Substitutions in a minibinder against chloramphenicol acetyltransferase

A tryptophan on a loop of chloramphenicol acetyltransferase from Bacillales marked the binding site, which continued across strands rich in phenylalanine. Variants of a 94-residue minibinder were compared at this site. All structures were modeled, and every effect on binding is a prediction from them, not a measurement.

Target sequence: MKFKFIDRENWYRKEYFEHYLQQQTTFSMTNDINISILLKNIKKKKYKLYPVFIYMVTKTVNSHREFRTCFNSEGKLGYWEEMIPSYTIFDNESSMFSSIWTQNSSSFAEFYDMYQDDVKKYNSLGKLFPKPSIPANNFPISMLPWSSFTGFNLNINNGGDFLLPIITAGKYSKKENGIFLPISIQLHHAVCDGYHASVFMNNLQKLADKSEDWL

Starting binder sequence: SEYEGYDPDASLQTEAEQLIRAGQNLLENFQSDDPAFQRFHARFRQQLAALKAEFEANRDASDAVLRRIVRKLFALLLEFMAWLNQWMLRQAAQ

Backbone model:
């Protein structure tokens, strides 16, 4: 998997990047995504929502360079050609969160099988990072199942150099016009702005509405 | 259920207690002599202690107040896990 370097001196975003990097500015957007069609198709196929959500988010991130722009392990600015999801799981017995990762696939069915295998193997080991060989090109996804939310703010990046998106889903709820899943994304303003946050949400809504095409 | 490993019917007090315990488990199970790690670990410990105190002071407060505390606790855990993930990648590259 390749990391493509950005020439900071000749980058068209140089002034905005340096400004917001120095200010350590992150921001969050929270939107409801209508998952009425998605849930119907999930139920028909007997899938679980979380791996479907992880797949949709990962596909969206991998369609837009700005969501993959970061510093590599040597501190060099660039972007990964592909991102791999790292996601939270919770073990009730140990009261322990873990973060595991699952390899991408262009097929949801293949991703789902790998997800199920990974969760079965690595949940309940009582470790924060139970699956070895964490890929350098990973990004974080989580779910807060206890609460539906209208706003969810993170303050990750107190050191100033975590540029990747952080995505969280809340508890879905039935409303007058359908079933809605609240989704929050935190972005670093050095690499993304409100346009990118809107593109992210619109892409998720499109994937949810067209879920019959890929479930 | 669509939610892996969570009890959606738990009280807000139970949820907050679970998140505090999860944070304490993270502190106890991850330690290093690395100075950057030690500074982050100490900061996380202080922030978790402050949220625990806020929860205890508001244990009988409204659902709105308790939901806010639960969200803060979860956000803090996510911050810790994301920082640790990045820190581990840097250590592996050295």
């Amino acid at each position: 998997m390749k990391f493509k370097f950005i020439d900071r001196e000749n980058w068209y975003r140089k002034e905005y990047f340096e400004h917001y990097l120095q200010q350590q500015t992150t921001f969050s957007m929270t939107n409801d995504i209508n998952i009425s069609i998605l849930l119907k198709n999930i139920k028909k196929k007997k899938y679980k929502l979380y791996p479907v959500f992880i797949y949709m988010v990962t596909k969206t991130v991998n369609s837009h360079r700005e969501f993959r722009t970061c510093f590599n392990s040597e501190g060099k600015l660039g972007y990964w050609e592909e991102m791999i999801p790292s996601y939270t799981i919770f073990d009730n017995e140990s009261s322990m969160f873990s973060s595991i990762w699952t390899q991408n696939s262009s097929s949801f069915a293949e991703f789902y099988d790998m997800y199920q295998d990974d969760v079965k193997k690595y949940n309940s080991l009582g470790k924060l990072f139970p699956k070895p060989s964490i890929p350098a090109n990973n990004f974080p996804i989580s779910m807060l199942p206890w609460s539906s939310f209208t706003g969810f703010n993170l303050n990750i990046n107190n050191g100033g150099d975590f540029l990747l998106p952080i995505i969280t889903a809340g508890k879905y709820s039935k409303k007058e016009n359908g079933i809605f899943l609240p989704i929050s994304i935190q972005l670093h303003h050095a690499v993304c702005d409100g346009y990118h946050a809107s593109v992210f949400m619109n892409n998720l809504q499109k994937l949810a509405d067209k879920s019959e095409d890929w479930l | 259920s669509e939610y892996e490993g969570y009890d959606p019917d738990a009280s807000l007090q139970t949820e907050a207690e679970q998140l505090i315990r999860a944070g304490q488990n993270l502190l106890e199970n991850f330690q290093s002599d690395d100075p950057a790690f030690q500074r982050f670990h100490a900061r996380f410990r202080q922030q978790l202690a402050a949220l625990k105190a806020e929860f205890e002071a508001n244990r009988d407060a409204s659902d709105a107040v308790l939901r806010r505390i639960v969200r803060k606790l979860f956000a803090l855990l996510l911050e810790f896990m994301a920082w640790l993930n990045q820190w581990m990648l840097r250590q592996a590259a050295q």

In the starting model, the binder's N-terminal loop lay against target P145, W146 and Y172, and helix 1 met W146, F97 and L128. Helix 3 ran across target F152, F97 and F129. Each design was compared with the reference, the best design up to that point, beginning with the starting binder.

(1) R67→E, in helix 3, was predicted to be beneficial. The arginine had only grazed target S147, whereas the glutamate rested against it and formed hydrogen bonds to both S147 and the S148 backbone. A carboxylate can accept bonds from hydroxyl and backbone NH groups, which may suit this loop. The design became the reference.

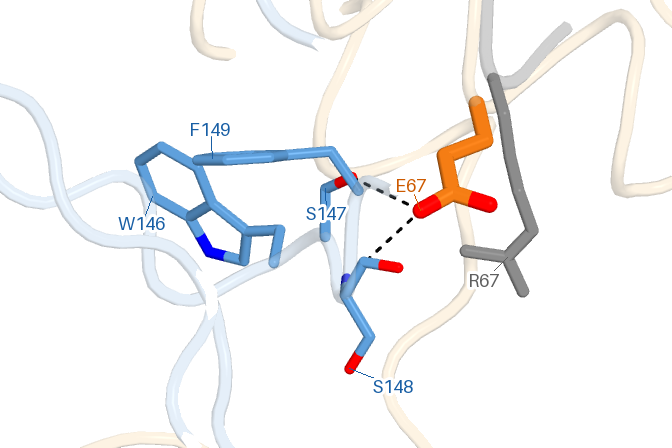
R67→E beside target W146, S147, S148 and F149, with the old side chain gray, the new one orange and the target residues blue. Dashes in these pictures mark polar contacts in a single prediction; the discussion ignores those that don't recur across predictions.

(2) P8→E, in the N-terminal loop, left predicted binding essentially unchanged. Neither side chain held a steady contact with the target, and the substitution was not kept.

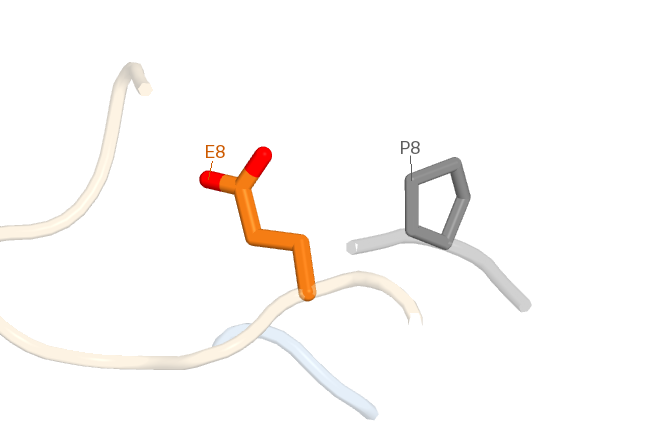
P8→E, with the old binder laid onto the new pose and no target residue near enough to draw.

(3) With Y6→N in the N-terminal loop and N85→L in helix 3, the design ranked far worse. The tyrosine had lain against target P145 and W146, but the asparagine made only glancing contacts. Binder L85 reached target P140, giving up the contact with F129 and the hydrogen bond to N138. The pose also shifted. Loss of either the aromatic ring or the polar bond could have been responsible, and both substitutions were dropped.

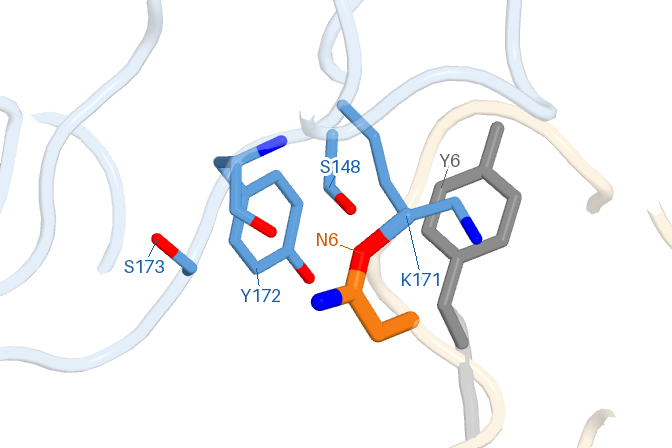
Y6→N near target S148, K171, Y172 and S173, with the old binder laid onto the new pose.

(4) M88→Q, late in helix 3, was predicted to be neutral. Glutamine, similar in length to methionine, preserved the contact with target F129, suggesting that a polar tip was acceptable here. The reference stayed the same.

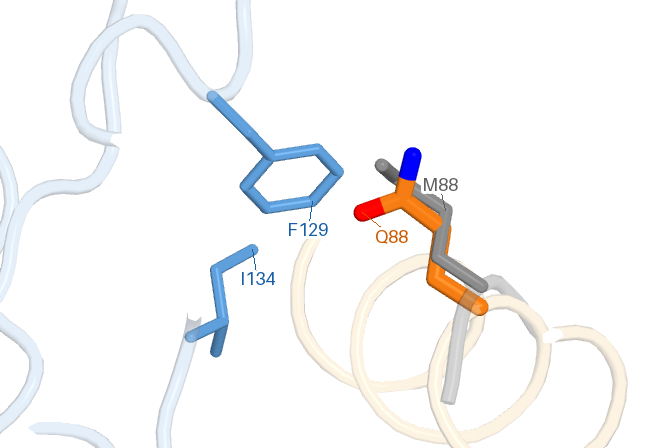
M88→Q beside target F129 and I134.

(5) A75→H, in helix 3, scored below the reference. Both residues touched target F152, but binder F74 lost its contact with S142, and binder E79 lost its packing and hydrogen bond with N155. The bulkier ring may have kept this stretch of helix from sitting close to the target. Alanine was retained.

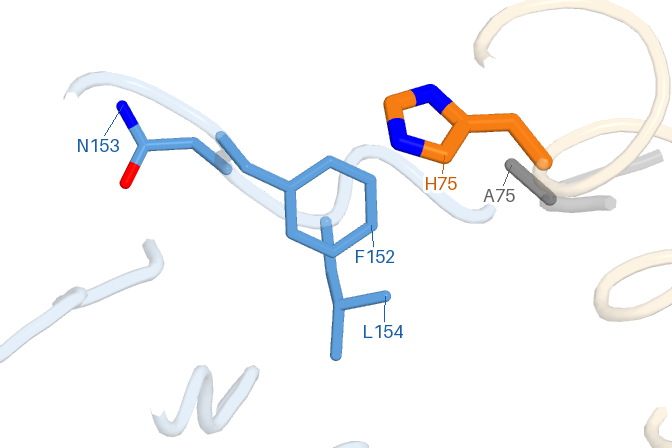
A75→H with target F152, N153 and L154.

(6) Combining E15→M in helix 1 with E67→K in helix 3 left predicted binding about the same. Methionine maintained the contact with target W146, while lysine lost the hydrogen bonds to S147 and S148. A gain at position 15 may have offset a loss at 67, or those bonds mattered less than design 1 suggested. Neither substitution was carried forward.

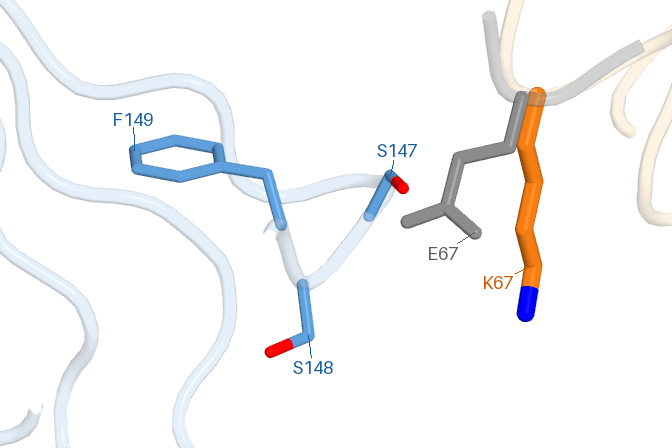
E67→K near target S147, S148 and F149.

(7) With A82→I in helix 3, predicted binding was much stronger. Alanine had scarcely reached target I156, whereas isoleucine nestled among P140, I156, F162 and I166. The branched side chain probably filled a hydrophobic pocket, burying enough nonpolar surface to outweigh contacts lost elsewhere, such as that of binder L78 with target F152. This design became the reference.

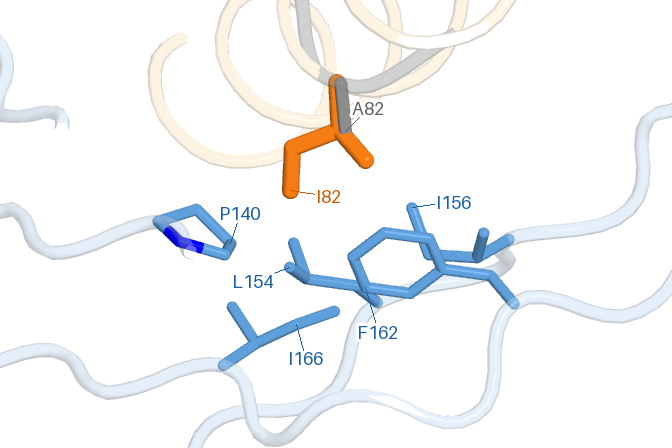
A82→I among target P140, L154, I156, F162 and I166.

(8) Q18→L in helix 1 and F74→R in helix 3 were together predicted to be strongly deleterious. Position 18 stayed against target F90. Binder F74 had contacted target F97, S142, L144 and F152, but arginine kept only L144 and added W146. Placing a charge in this largely nonpolar patch was the likelier cause, although the substitutions were not tested separately. Both were discarded.

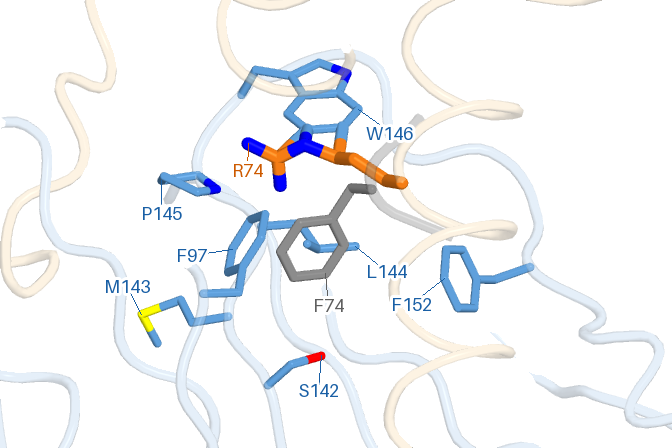
F74→R with target residues including F97, S142, L144, W146 and F152.

(9) E15→A in helix 1, paired with F30→E in the following loop, improved predicted binding. Alanine gave up a hydrogen bond to target W146 but remained against it, and binder L19 regained contact with that tryptophan. Position 30 largely withdrew from target L128. A small, uncharged residue may have let helix 1 settle beside W146, but the contacts did not clearly explain the gain or assign it to either change. Both entered the reference.

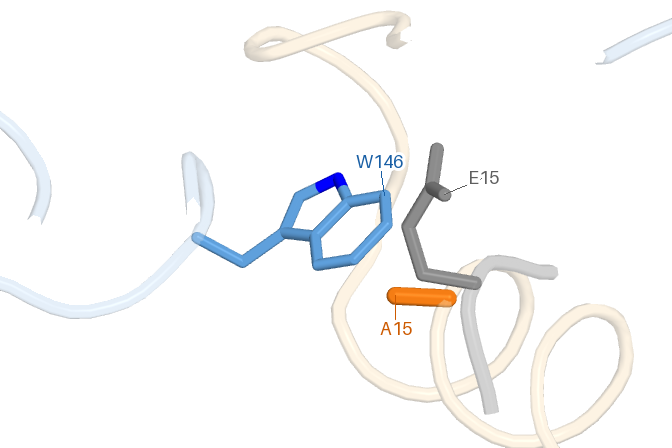
E15→A beside target W146.

(10) E30→A, in the loop after helix 1, scored level with the reference. Both side chains merely brushed target L128, so the glutamate itself was probably not the source of the previous gain. E30 stayed in place.

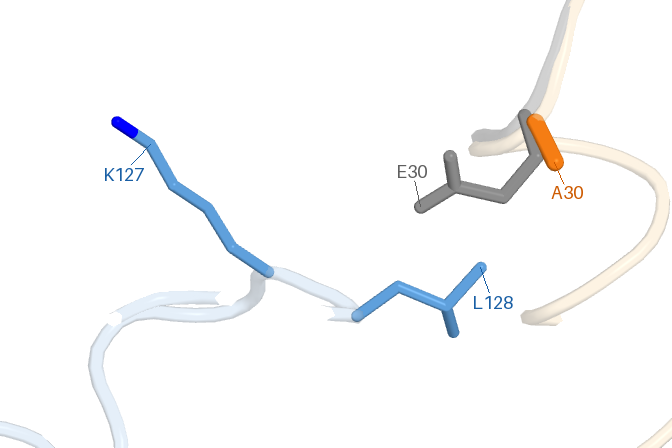
E30→A near target K127 and L128.

(11) V70→F and L77→F, both in helix 3, reduced predicted binding. Binder F70 added target L144 to the existing contact with W146, and F77 stayed against F97. However, binder L19 moved from target W146 to F97, and binder R71 lost its packing with S147 and F149. One or both rings may have crowded an already occupied surface. The pair was not kept.

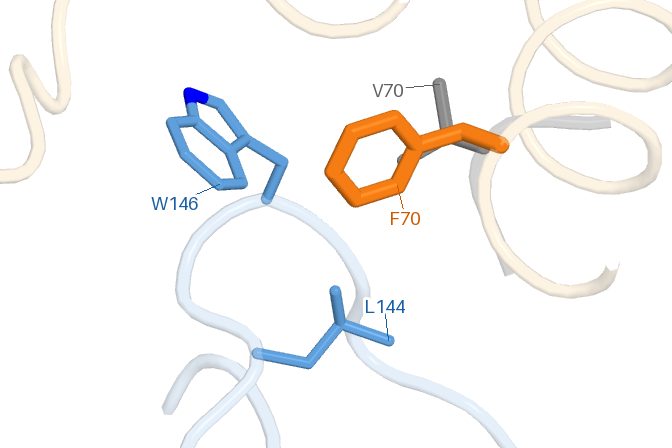
V70→F with target L144 and W146.

(12) The design carrying N25→H in helix 1 and M88→Q in helix 3 ranked about the same as the reference and did not replace it. Histidine kept the contact with target M96 and the hydrogen bond to the S94 backbone, but not the bond to S95. Glutamine held target F129 and released I134. The lost contacts appeared dispensable.

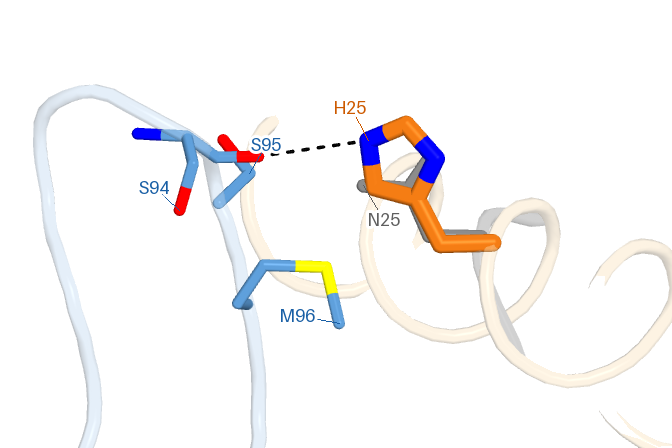
N25→H beside target S94, S95 and M96.

(13) L89→Y, near the end of helix 3, was predicted to be neutral. Tyrosine retained target A136, added N72 and S73, and hydrogen-bonded to the S73 backbone. Meanwhile, binder L84 and M88 lost target L128 and I134, respectively, which may have cancelled any gain. Leucine was retained.

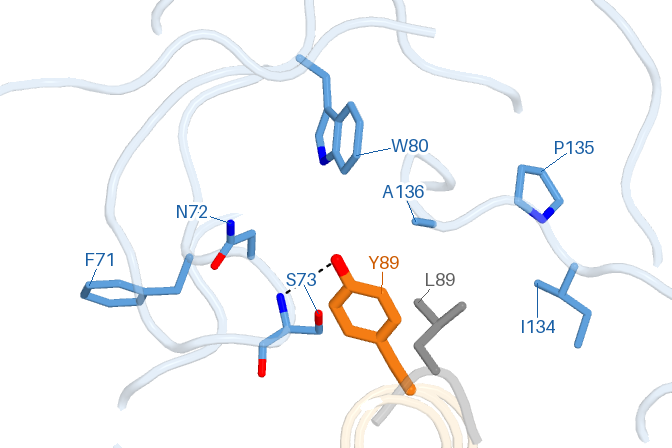
L89→Y with target residues including N72, S73, I134 and A136.

(14) After Q18→Y in helix 1, predicted binding was effectively unchanged. The side chain stayed on target F90 and exchanged a hydrogen bond to N92 for contact with W146, apparently an even trade. The reference kept Q18.

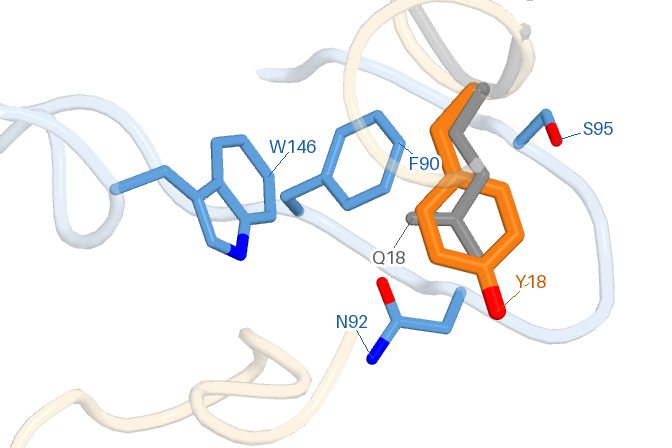
Q18→Y among target F90, N92, S95 and W146.

(15) R43→W, in helix 2, scored on a par with the reference. Neither residue engaged the target consistently, so the large ring presumably had nothing to bury itself against. It was not adopted.

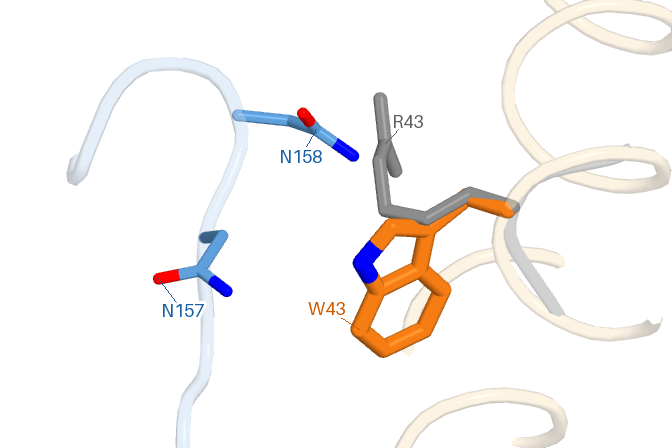
R43→W with target N157 and N158.

(16) P8→A in the N-terminal loop and L89→Q in helix 3 were jointly predicted to be neutral. Position 8 remained at the fringe of target P145 and W146. Glutamine loosened the contact with target A136, while binder Q86 gained a hydrogen bond to D161. As in designs 2 and 13, these positions appeared tolerant, and the reference was retained.

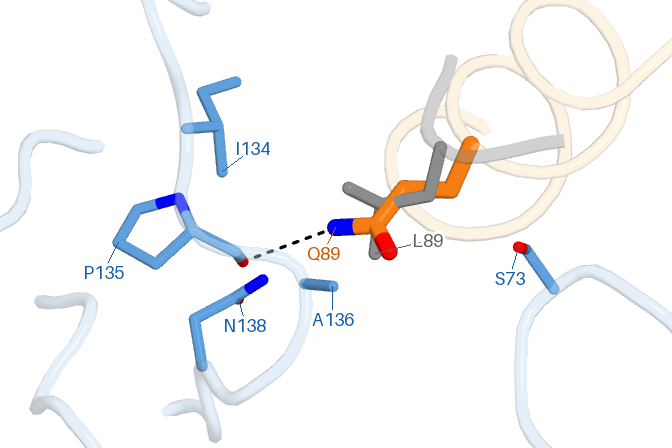
L89→Q near target S73, I134, P135, A136 and N138.

Design 9 was the best of the series. It carried E15→A, F30→E, R67→E and A82→I, ranked far better than the starting binder, and had a confidently predicted interface.

Final binder sequence: SEYEGYDPDASLQTAAEQLIRAGQNLLENEQSDDPAFQRFHARFRQQLAALKAEFEANRDASDAVLERIVRKLFALLLEFMIWLNQWMLRQAAQ

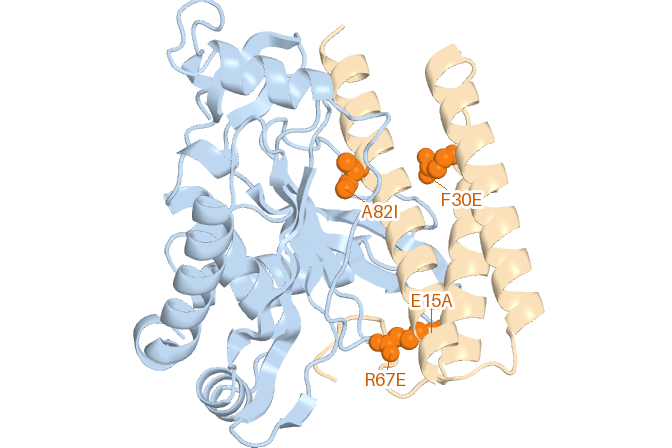
The final complex, with the target pale blue, the binder pale orange and the side chains that differ from the start as orange spheres.

Overall, the predictions favored a closely fitted, largely hydrophobic face on binder helix 3. The clearest preference was for isoleucine at position 82, among target P140, I156, F162 and I166. Beside it, binder F74, L78 and M81 covered the strands around target F97 and F152, with a small residue at 75 and moderate aliphatic residues at 70 and 77. Polar residues met polar partners: binder E67 at target S147 and S148, E79 at the N155 backbone, and N85 at N138. Target W146 was flanked by the binder's aromatic Y6 and nonpolar A15, L19 and V70, although A15 was favored only in a design that also replaced F30.

The predictions disfavored added bulk where helix 3 already fitted, as with histidine at 75 or phenylalanines at both 70 and 77. The largest losses came from paired substitutions, one placing a charge at 74 and the other removing both Y6 and N85. Binder positions 8, 43, 88 and 89 tolerated the replacements tried, and extra contacts at the rim did not by themselves strengthen predicted binding.